# Nanobody substitutions against a Salipiger DUF559 domain-containing protein

Target, a DUF559 domain-containing protein from Salipiger: MRQSFFQTYDARILRQVPTPAEAQLWQALRRRQLGGAKFRRQAPVGPWLLPFVCARARLAVVLYDDATVRAEAQEMHSGLRARGWRVLWLAEDAVCADPAGALTTIEEALNND

Starting nanobody (VHH), numbered sequentially along the chain: QVQLQESGGGLVQAGGSLRLSCAASRSDYNFLQANWYRQPPGMQRELVATIQGEDDTKYADSVKGRFTISRDRARNTVYLQMNSLKPEDTGVYYCNARLRARYYREQNEYWGQGTQVTVSS

All structures and binding effects described here were inferred by computation, not observed in experiments.

## Aspartate 28 to asparagine and arginine 100 to glutamate

The first round changed two residues of the starting design, the initial baseline. The binder's Asp28, in CDR1, lay near the like-charged target residue Glu72, while Arg100 in CDR3 rested against the target's Gln16.

The variant was far inferior by the score, and no reliable binding pose emerged. Reversing the charge at 100 may have hurt near an acidic surface, but the substitutions were not tested separately.

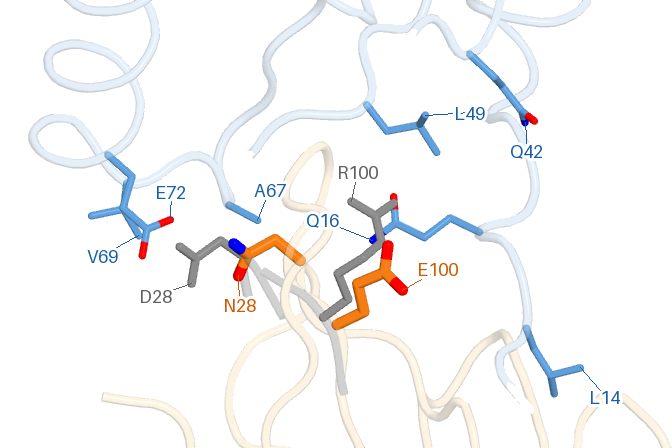
Positions 28 (aspartate to asparagine) and 100 (arginine to glutamate) with target Gln16 and Glu72, showing old side chains in gray, new ones in orange and target residues in blue. Only one of the repeated predictions is pictured each time, with dashes for its possible hydrogen bonds; the text goes by what most predictions agree on, which may be fewer bonds.

## Arginine 102 to glutamate

Arg102 in CDR3 formed salt bridges with the target's Glu22, Asp65 and Glu92 and lay against Leu63.

With glutamate there, the design was expected to be a much weaker binder. It could not be placed on the target with confidence, probably because the acidic cluster repelled the new carboxylate.

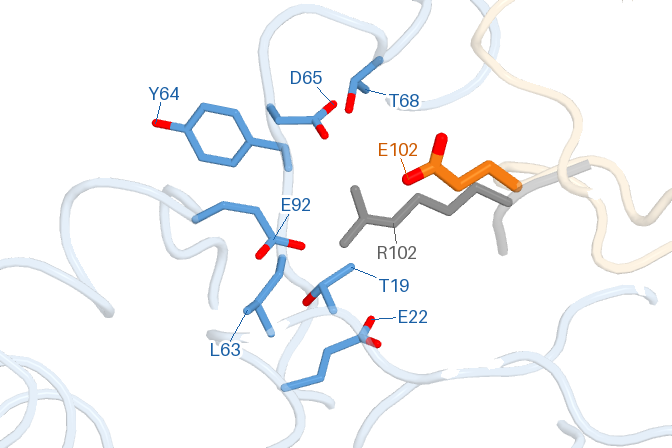
Arginine 102 to glutamate, overlaid on the earlier design's pose, with target Glu22, Asp65 and Glu92.

## Arginine 102 to tyrosine

This round gave the same salt-bridging arginine's place to a neutral aromatic residue.

By the score, the result was inferior to the baseline. Tyr102 only grazed the target's Leu63, Tyr64 and Thr68, although the binder's Lys58 gained contact with Tyr9. The acidic cluster seemed to need a positive partner, with a neutral residue less damaging than a negative one.

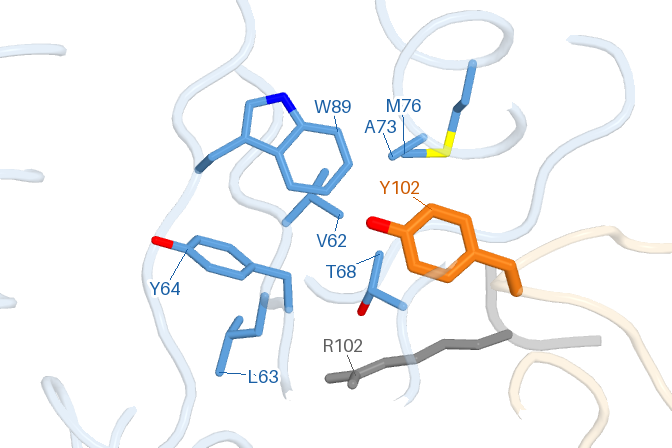
Arginine 102 to tyrosine, with target Leu63, Tyr64 and Thr68.

## Glutamine 52 to asparagine

Gln52 in CDR2 sat against the target's Tyr9 and Leu14. Asparagine kept the amide but shortened the side chain by one carbon.

The variant was expected to be a stronger binder and became the baseline. Asn52 only brushed Tyr9, and contact with the target's Met76 passed from the binder's Tyr103 to Tyr104. These contacts did not explain the gain.

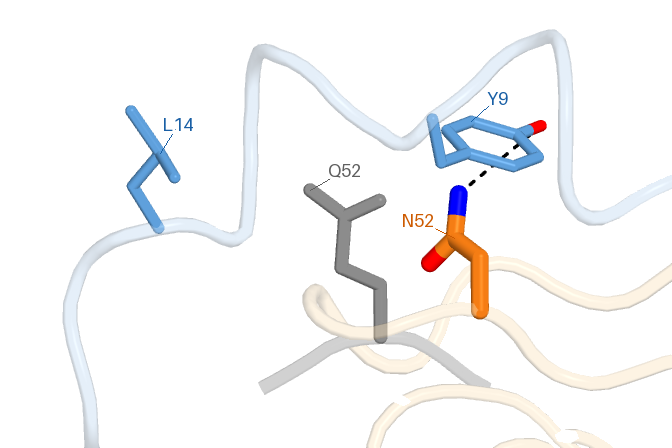
Glutamine 52 to asparagine, with target Tyr9 and Leu14.

## Arginine 98 to isoleucine and alanine 101 to lysine

Both positions lay in CDR3. Arg98 touched the target's Phe6 and formed a salt bridge with Asp10, while the backbone of Ala101 hydrogen-bonded to Gln16.

The pair was superior by the score, and both substitutions joined Asn52 in the baseline. Ile98 made slight contact with Tyr9, Lys101 formed a salt bridge with the target's Glu72, and the binder's Tyr104 left Met76. The new charge pair was a plausible cause, though neither substitution was tested alone.

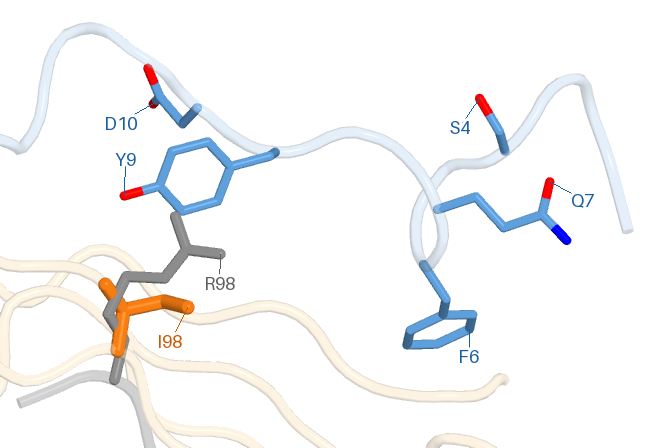
Arginine 98 to isoleucine, with target Phe6, Tyr9 and Asp10.

## Glutamine 33 to isoleucine

In the new baseline, Gln33 of CDR1 leaned on the target's Ile13.

Isoleucine left the score about level, so the baseline stood. Ile33 hardly reached Asp10, while the binder's Leu32 picked up Ile13 and Tyr104 regained Met76. The neighboring leucine may have made up for the lost contact.

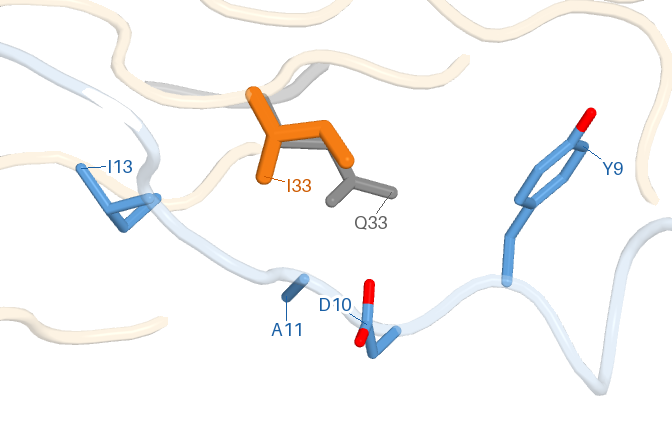
Glutamine 33 to isoleucine, with target Asp10 and Ile13.

## Glutamine 33 to leucine and glycine 53 to lysine

This round again replaced Gln33, the partner of target Ile13, along with CDR2's Gly53, which had no persistent contact.

Predicted binding was essentially unchanged, and neither substitution was kept. Leu33 settled against the target's Phe5 and Tyr9, and Lys53 skimmed Arg15. The binder's Arg100 gained packing on Leu14, and the Tyr103 backbone a hydrogen bond to Gln16. Additional contacts evidently did not guarantee an advantage.

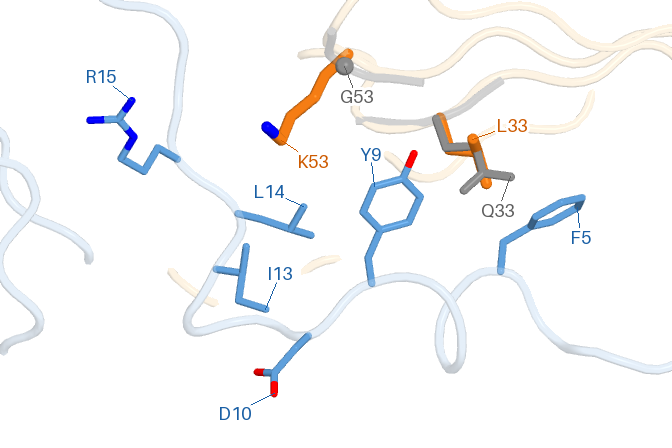
Glutamine 33 to leucine and glycine 53 to lysine, with target Phe5, Tyr9, Ile13 and Arg15.

## Leucine 32 to asparagine

Leu32 in CDR1 made a hydrophobic contact with Leu14 in a target loop.

The polar replacement was comparable by the score and was not adopted. Asn32 made only glancing contact with Ile13, but the binder's Asp28 came against Ala67 and Ile98 against Phe6. The leucine contact appeared dispensable, or at least easily offset.

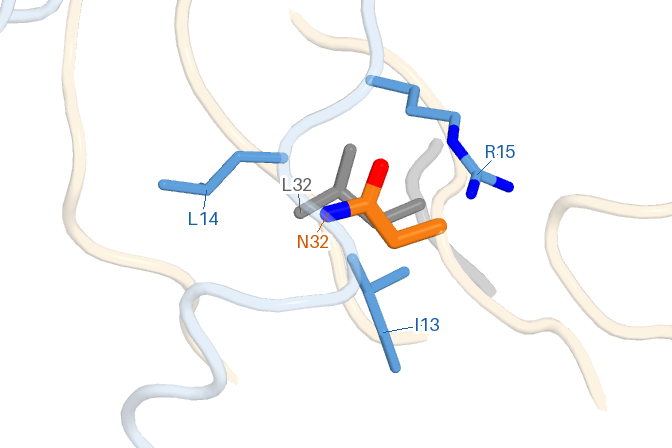
Leucine 32 to asparagine, with target Ile13 and Leu14.

## Tyrosine 103 to proline

Tyr103 in CDR3 nestled against the target's Glu22, Pro51, Val62, Leu63 and Met76. It hydrogen-bonded to Glu22, and its backbone paired with that of Leu49 in a target strand.

A much weaker binder was expected from this substitution, and the complex had no dependable pose. Proline lacks the ring, the hydroxyl and the backbone NH, so it probably disrupted packing and hydrogen bonding together.

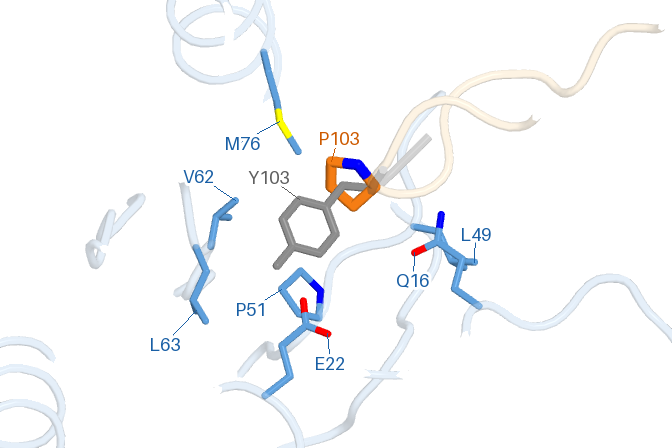
Tyrosine 103 to proline, overlaid on the earlier design's pose, with target Glu22, Leu49, Pro51, Val62, Leu63 and Met76.

## Leucine 32 to methionine and asparagine 52 to glutamine

Leu32 touched the target's Leu14, and Asn52 now lay against Ile13. The second substitution restored the starting residue.

The score showed no appreciable difference, and the baseline was retained. Met32 kept the Leu14 contact, and Gln52 returned to Tyr9. Either methionine offset the reversion or asparagine's earlier advantage depended on its surroundings.

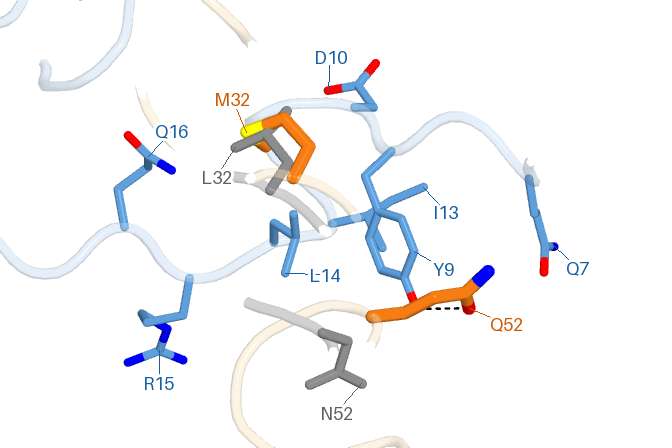
Leucine 32 to methionine and asparagine 52 to glutamine, with target Tyr9, Ile13 and Leu14.

## Arginine 26 to glutamate

Arg26 in CDR1 formed a salt bridge with Glu72 on a target helix.

Reversing its charge gave a design expected to be a weaker binder. Glu26 found no lasting partner, although the binder's Lys101 added packing against Glu72. Lysine alone apparently could not make up for the missing salt bridge.

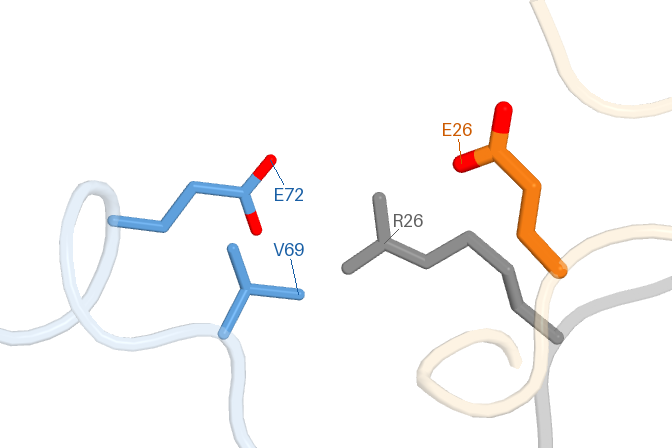
Arginine 26 to glutamate, with target Val69 and Glu72.

## Tyrosine 59 to phenylalanine and lysine 101 to valine

Tyr59 in CDR2 lightly touched the target's Phe5 and Phe6, and Lys101 in CDR3 was paired with Glu72.

This combination was inferior by the score. Neither new residue held a contact, and the binder's Arg100 lost its hydrogen bond to the Leu14 backbone. In CDR1, Ser27 gained packing and a hydrogen bond at target Ala67, and Asp28 met Val69. Losing the salt bridge was the likelier cause, though an effect of Phe59 could not be excluded.

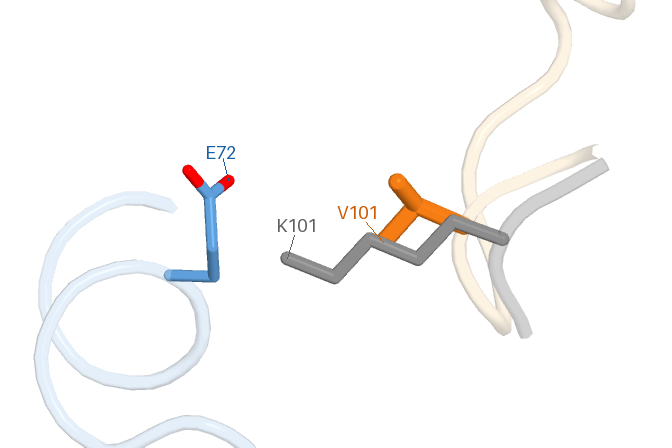
Lysine 101 to valine, with target Glu72.

## Arginine 100 to tyrosine

Arg100 reached from CDR3 to hydrogen-bond with the backbone of the target's Leu14.

The tyrosine variant was expected to bind more weakly than the baseline. Tyr100 rested on Gln16 without that bond, and the binder's Tyr103 lost touch with Leu63. A long, flexible hydrogen-bond donor probably suited this target loop better than a rigid ring.

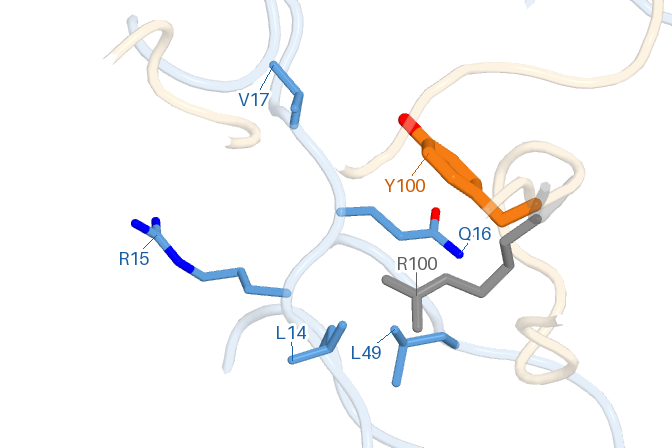
Arginine 100 to tyrosine, with target Leu14 and Gln16.

## Arginine 26 to valine and glutamine 33 to methionine

Within CDR1, Arg26 was paired with the target's Glu72 and Gln33 contacted Ile13.

Together the substitutions gave an inferior design by the score. Val26 made no stable contact, and Met33 lay against Phe6. The binder's Lys101 added packing on Glu72, and Gln107 bonded to the Arg12 backbone. Since position 33 had tolerated other hydrophobic residues, the lost arginine was the more probable cause.

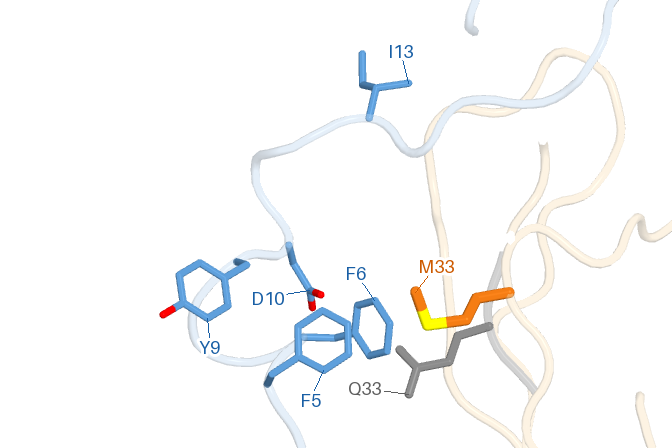
Glutamine 33 to methionine, with target Phe6 and Ile13.

## Lysine 58 to asparagine and tyrosine 103 to isoleucine

Lys58 in CDR2 just reached the target's Phe5. Tyr103 hydrogen-bonded to Glu22 and the Leu49 backbone and covered the patch formed by Pro51, Val62, Leu63 and Met76.

The expectation was for a far weaker binder. Asn58 had no consistent contact. Ile103 preserved the backbone bond to Leu49 but packed only against Met76. Although not tested alone, it suggested that backbone pairing was insufficient without tyrosine's ring and hydroxyl.

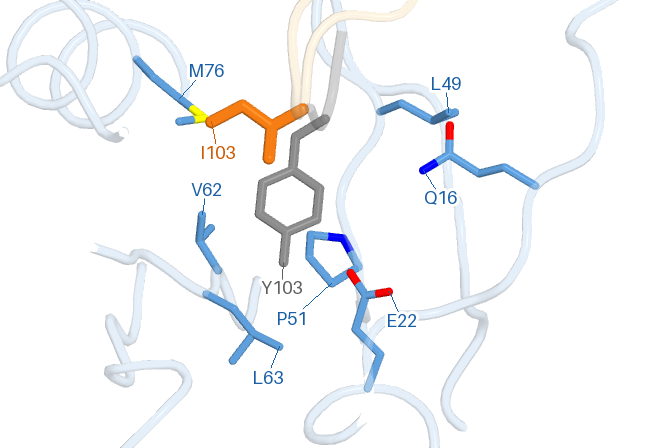
Tyrosine 103 to isoleucine, with target Glu22, Leu49, Pro51, Val62, Leu63 and Met76.

## Arginine 105 to aspartate

Arg105 in CDR3 stretched across the target's Pro44, Pro47, Trp48 and Leu49. It hydrogen-bonded to the Gly46 backbone, and its own backbone paired with that of Pro47.

By the score, aspartate was greatly inferior. Asp105 kept the backbone pairing and touched Trp48 and Leu49, but lost the packing on both prolines and the Gly46 bond. The binder's Arg100 also released Leu14. Aspartate was probably too short to cover this surface, and it cannot donate a side-chain hydrogen bond to a backbone carbonyl.

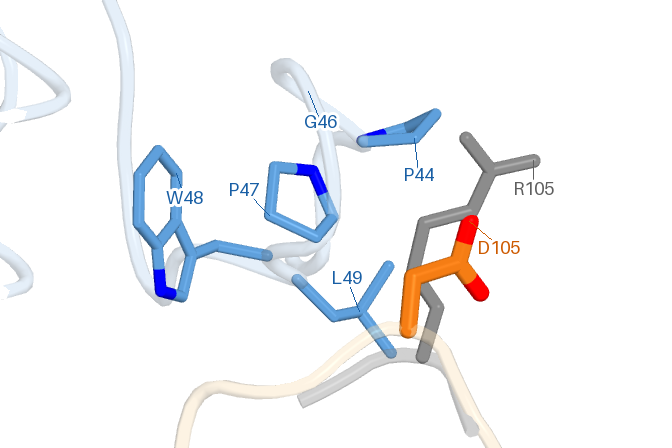
Arginine 105 to aspartate, with target Pro44, Gly46, Pro47, Trp48 and Leu49.

## Arginine 26 to isoleucine

Here Arg26, the salt-bridge partner of target Glu72, was exchanged for a hydrophobic residue with no accompanying substitution.

The design was expected to be a weaker binder. Ile26 did not engage the target, the pose shifted, and the binder's Tyr103 lost its hydrogen bond to Glu22. As with glutamate and valine, the missing positive charge was the simplest explanation.

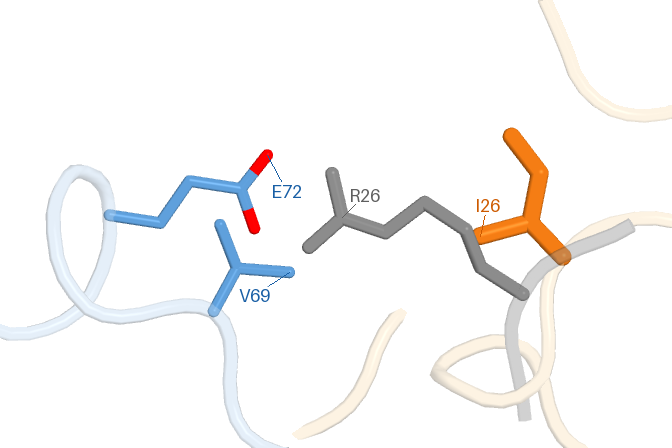
Arginine 26 to isoleucine, with target Val69 and Glu72.

## Aspartate 28 to lysine and arginine 100 to serine

Asp28 still sat near the target's negatively charged Glu72, and Arg100 hydrogen-bonded to the Leu14 backbone.

The score marked this variant as inferior. In a shifted pose, Lys28 packed against Val69 and Glu72 and formed a salt bridge with the latter, while the binder's Arg26 lost its own. Ser100 and the Tyr104 backbone bonded to Gln16, and Gln107 met Ile13. Lysine seemed merely to take over Arg26's role, leaving little to offset the loss of Arg100, though the two effects were not separated.

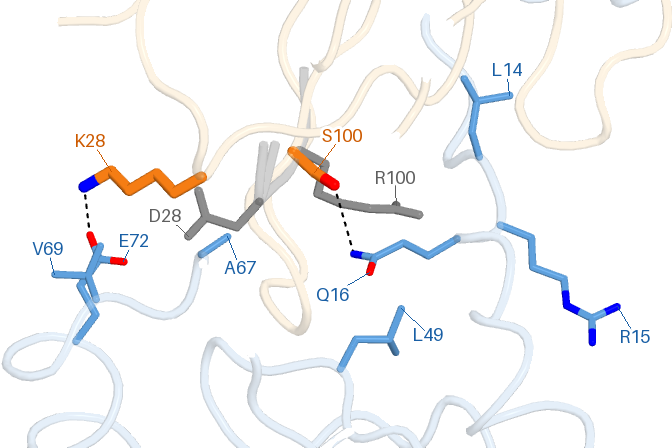
Aspartate 28 to lysine and arginine 100 to serine, with target Leu14, Gln16, Val69 and Glu72.

## Serine 27 to arginine

Ser27 in CDR1 made only faint contact with Ala67 in a target loop.

With arginine, the design was expected to be a stronger binder, and it became the baseline. Arg27 packed against Ala67 and formed a salt bridge with Asp66, while the binder's Arg100 gained a hydrogen bond to Gln16. The benefit probably came from reaching an acidic residue that the binder had not yet used.

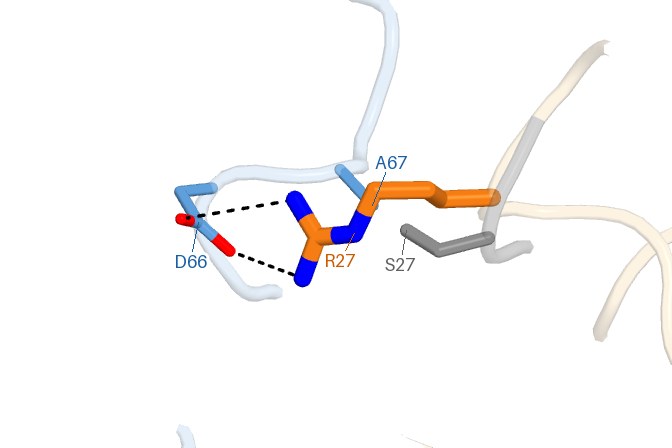
Serine 27 to arginine, with target Asp66 and Ala67.

## The resulting design and the target's preferences

The best design carried serine 27 to arginine, glutamine 52 to asparagine, arginine 98 to isoleucine and alanine 101 to lysine. It was far superior to the starting nanobody by the score, and its interface was predicted with confidence.

Final nanobody: QVQLQESGGGLVQAGGSLRLSCAASRRDYNFLQANWYRQPPGMQRELVATINGEDDTKYADSVKGRFTISRDRARNTVYLQMNSLKPEDTGVYYCNAILRKRYYREQNEYWGQGTQVTVSS

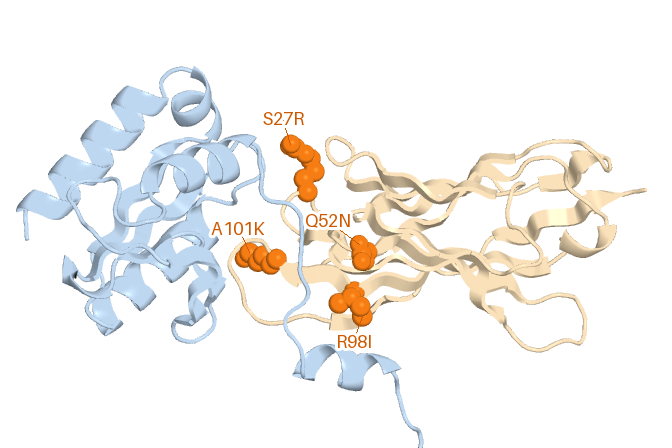
The whole final complex, with the target in pale blue, the binder in pale orange and side chains that differ from the start as orange spheres.

The predictions favored an interface carried by CDR3. Position 102 needed a positive side chain for the target's Glu22, Asp65 and Glu92. Position 103 did best with tyrosine, which combined hydrophobic packing with bonds to Glu22 and the Leu49 backbone. Arginine's length and hydrogen-bond donors suited position 105, along the target's Pro44 to Leu49, and position 100, beside Leu14 and Gln16.

Further positive charge was favored where it had an acidic partner: Arg27 for the target's Asp66, and Arg26 and probably Lys101 for Glu72. Positions 32 and 33 tolerated both polar and hydrophobic residues, and the contacts gave no clear rule for 52 or 98.

The predictions argued against acidic residues at 26, 102 and 105, against trading the arginines at 26, 100 and 102 for neutral residues, and against proline or a smaller aliphatic residue in place of Tyr103.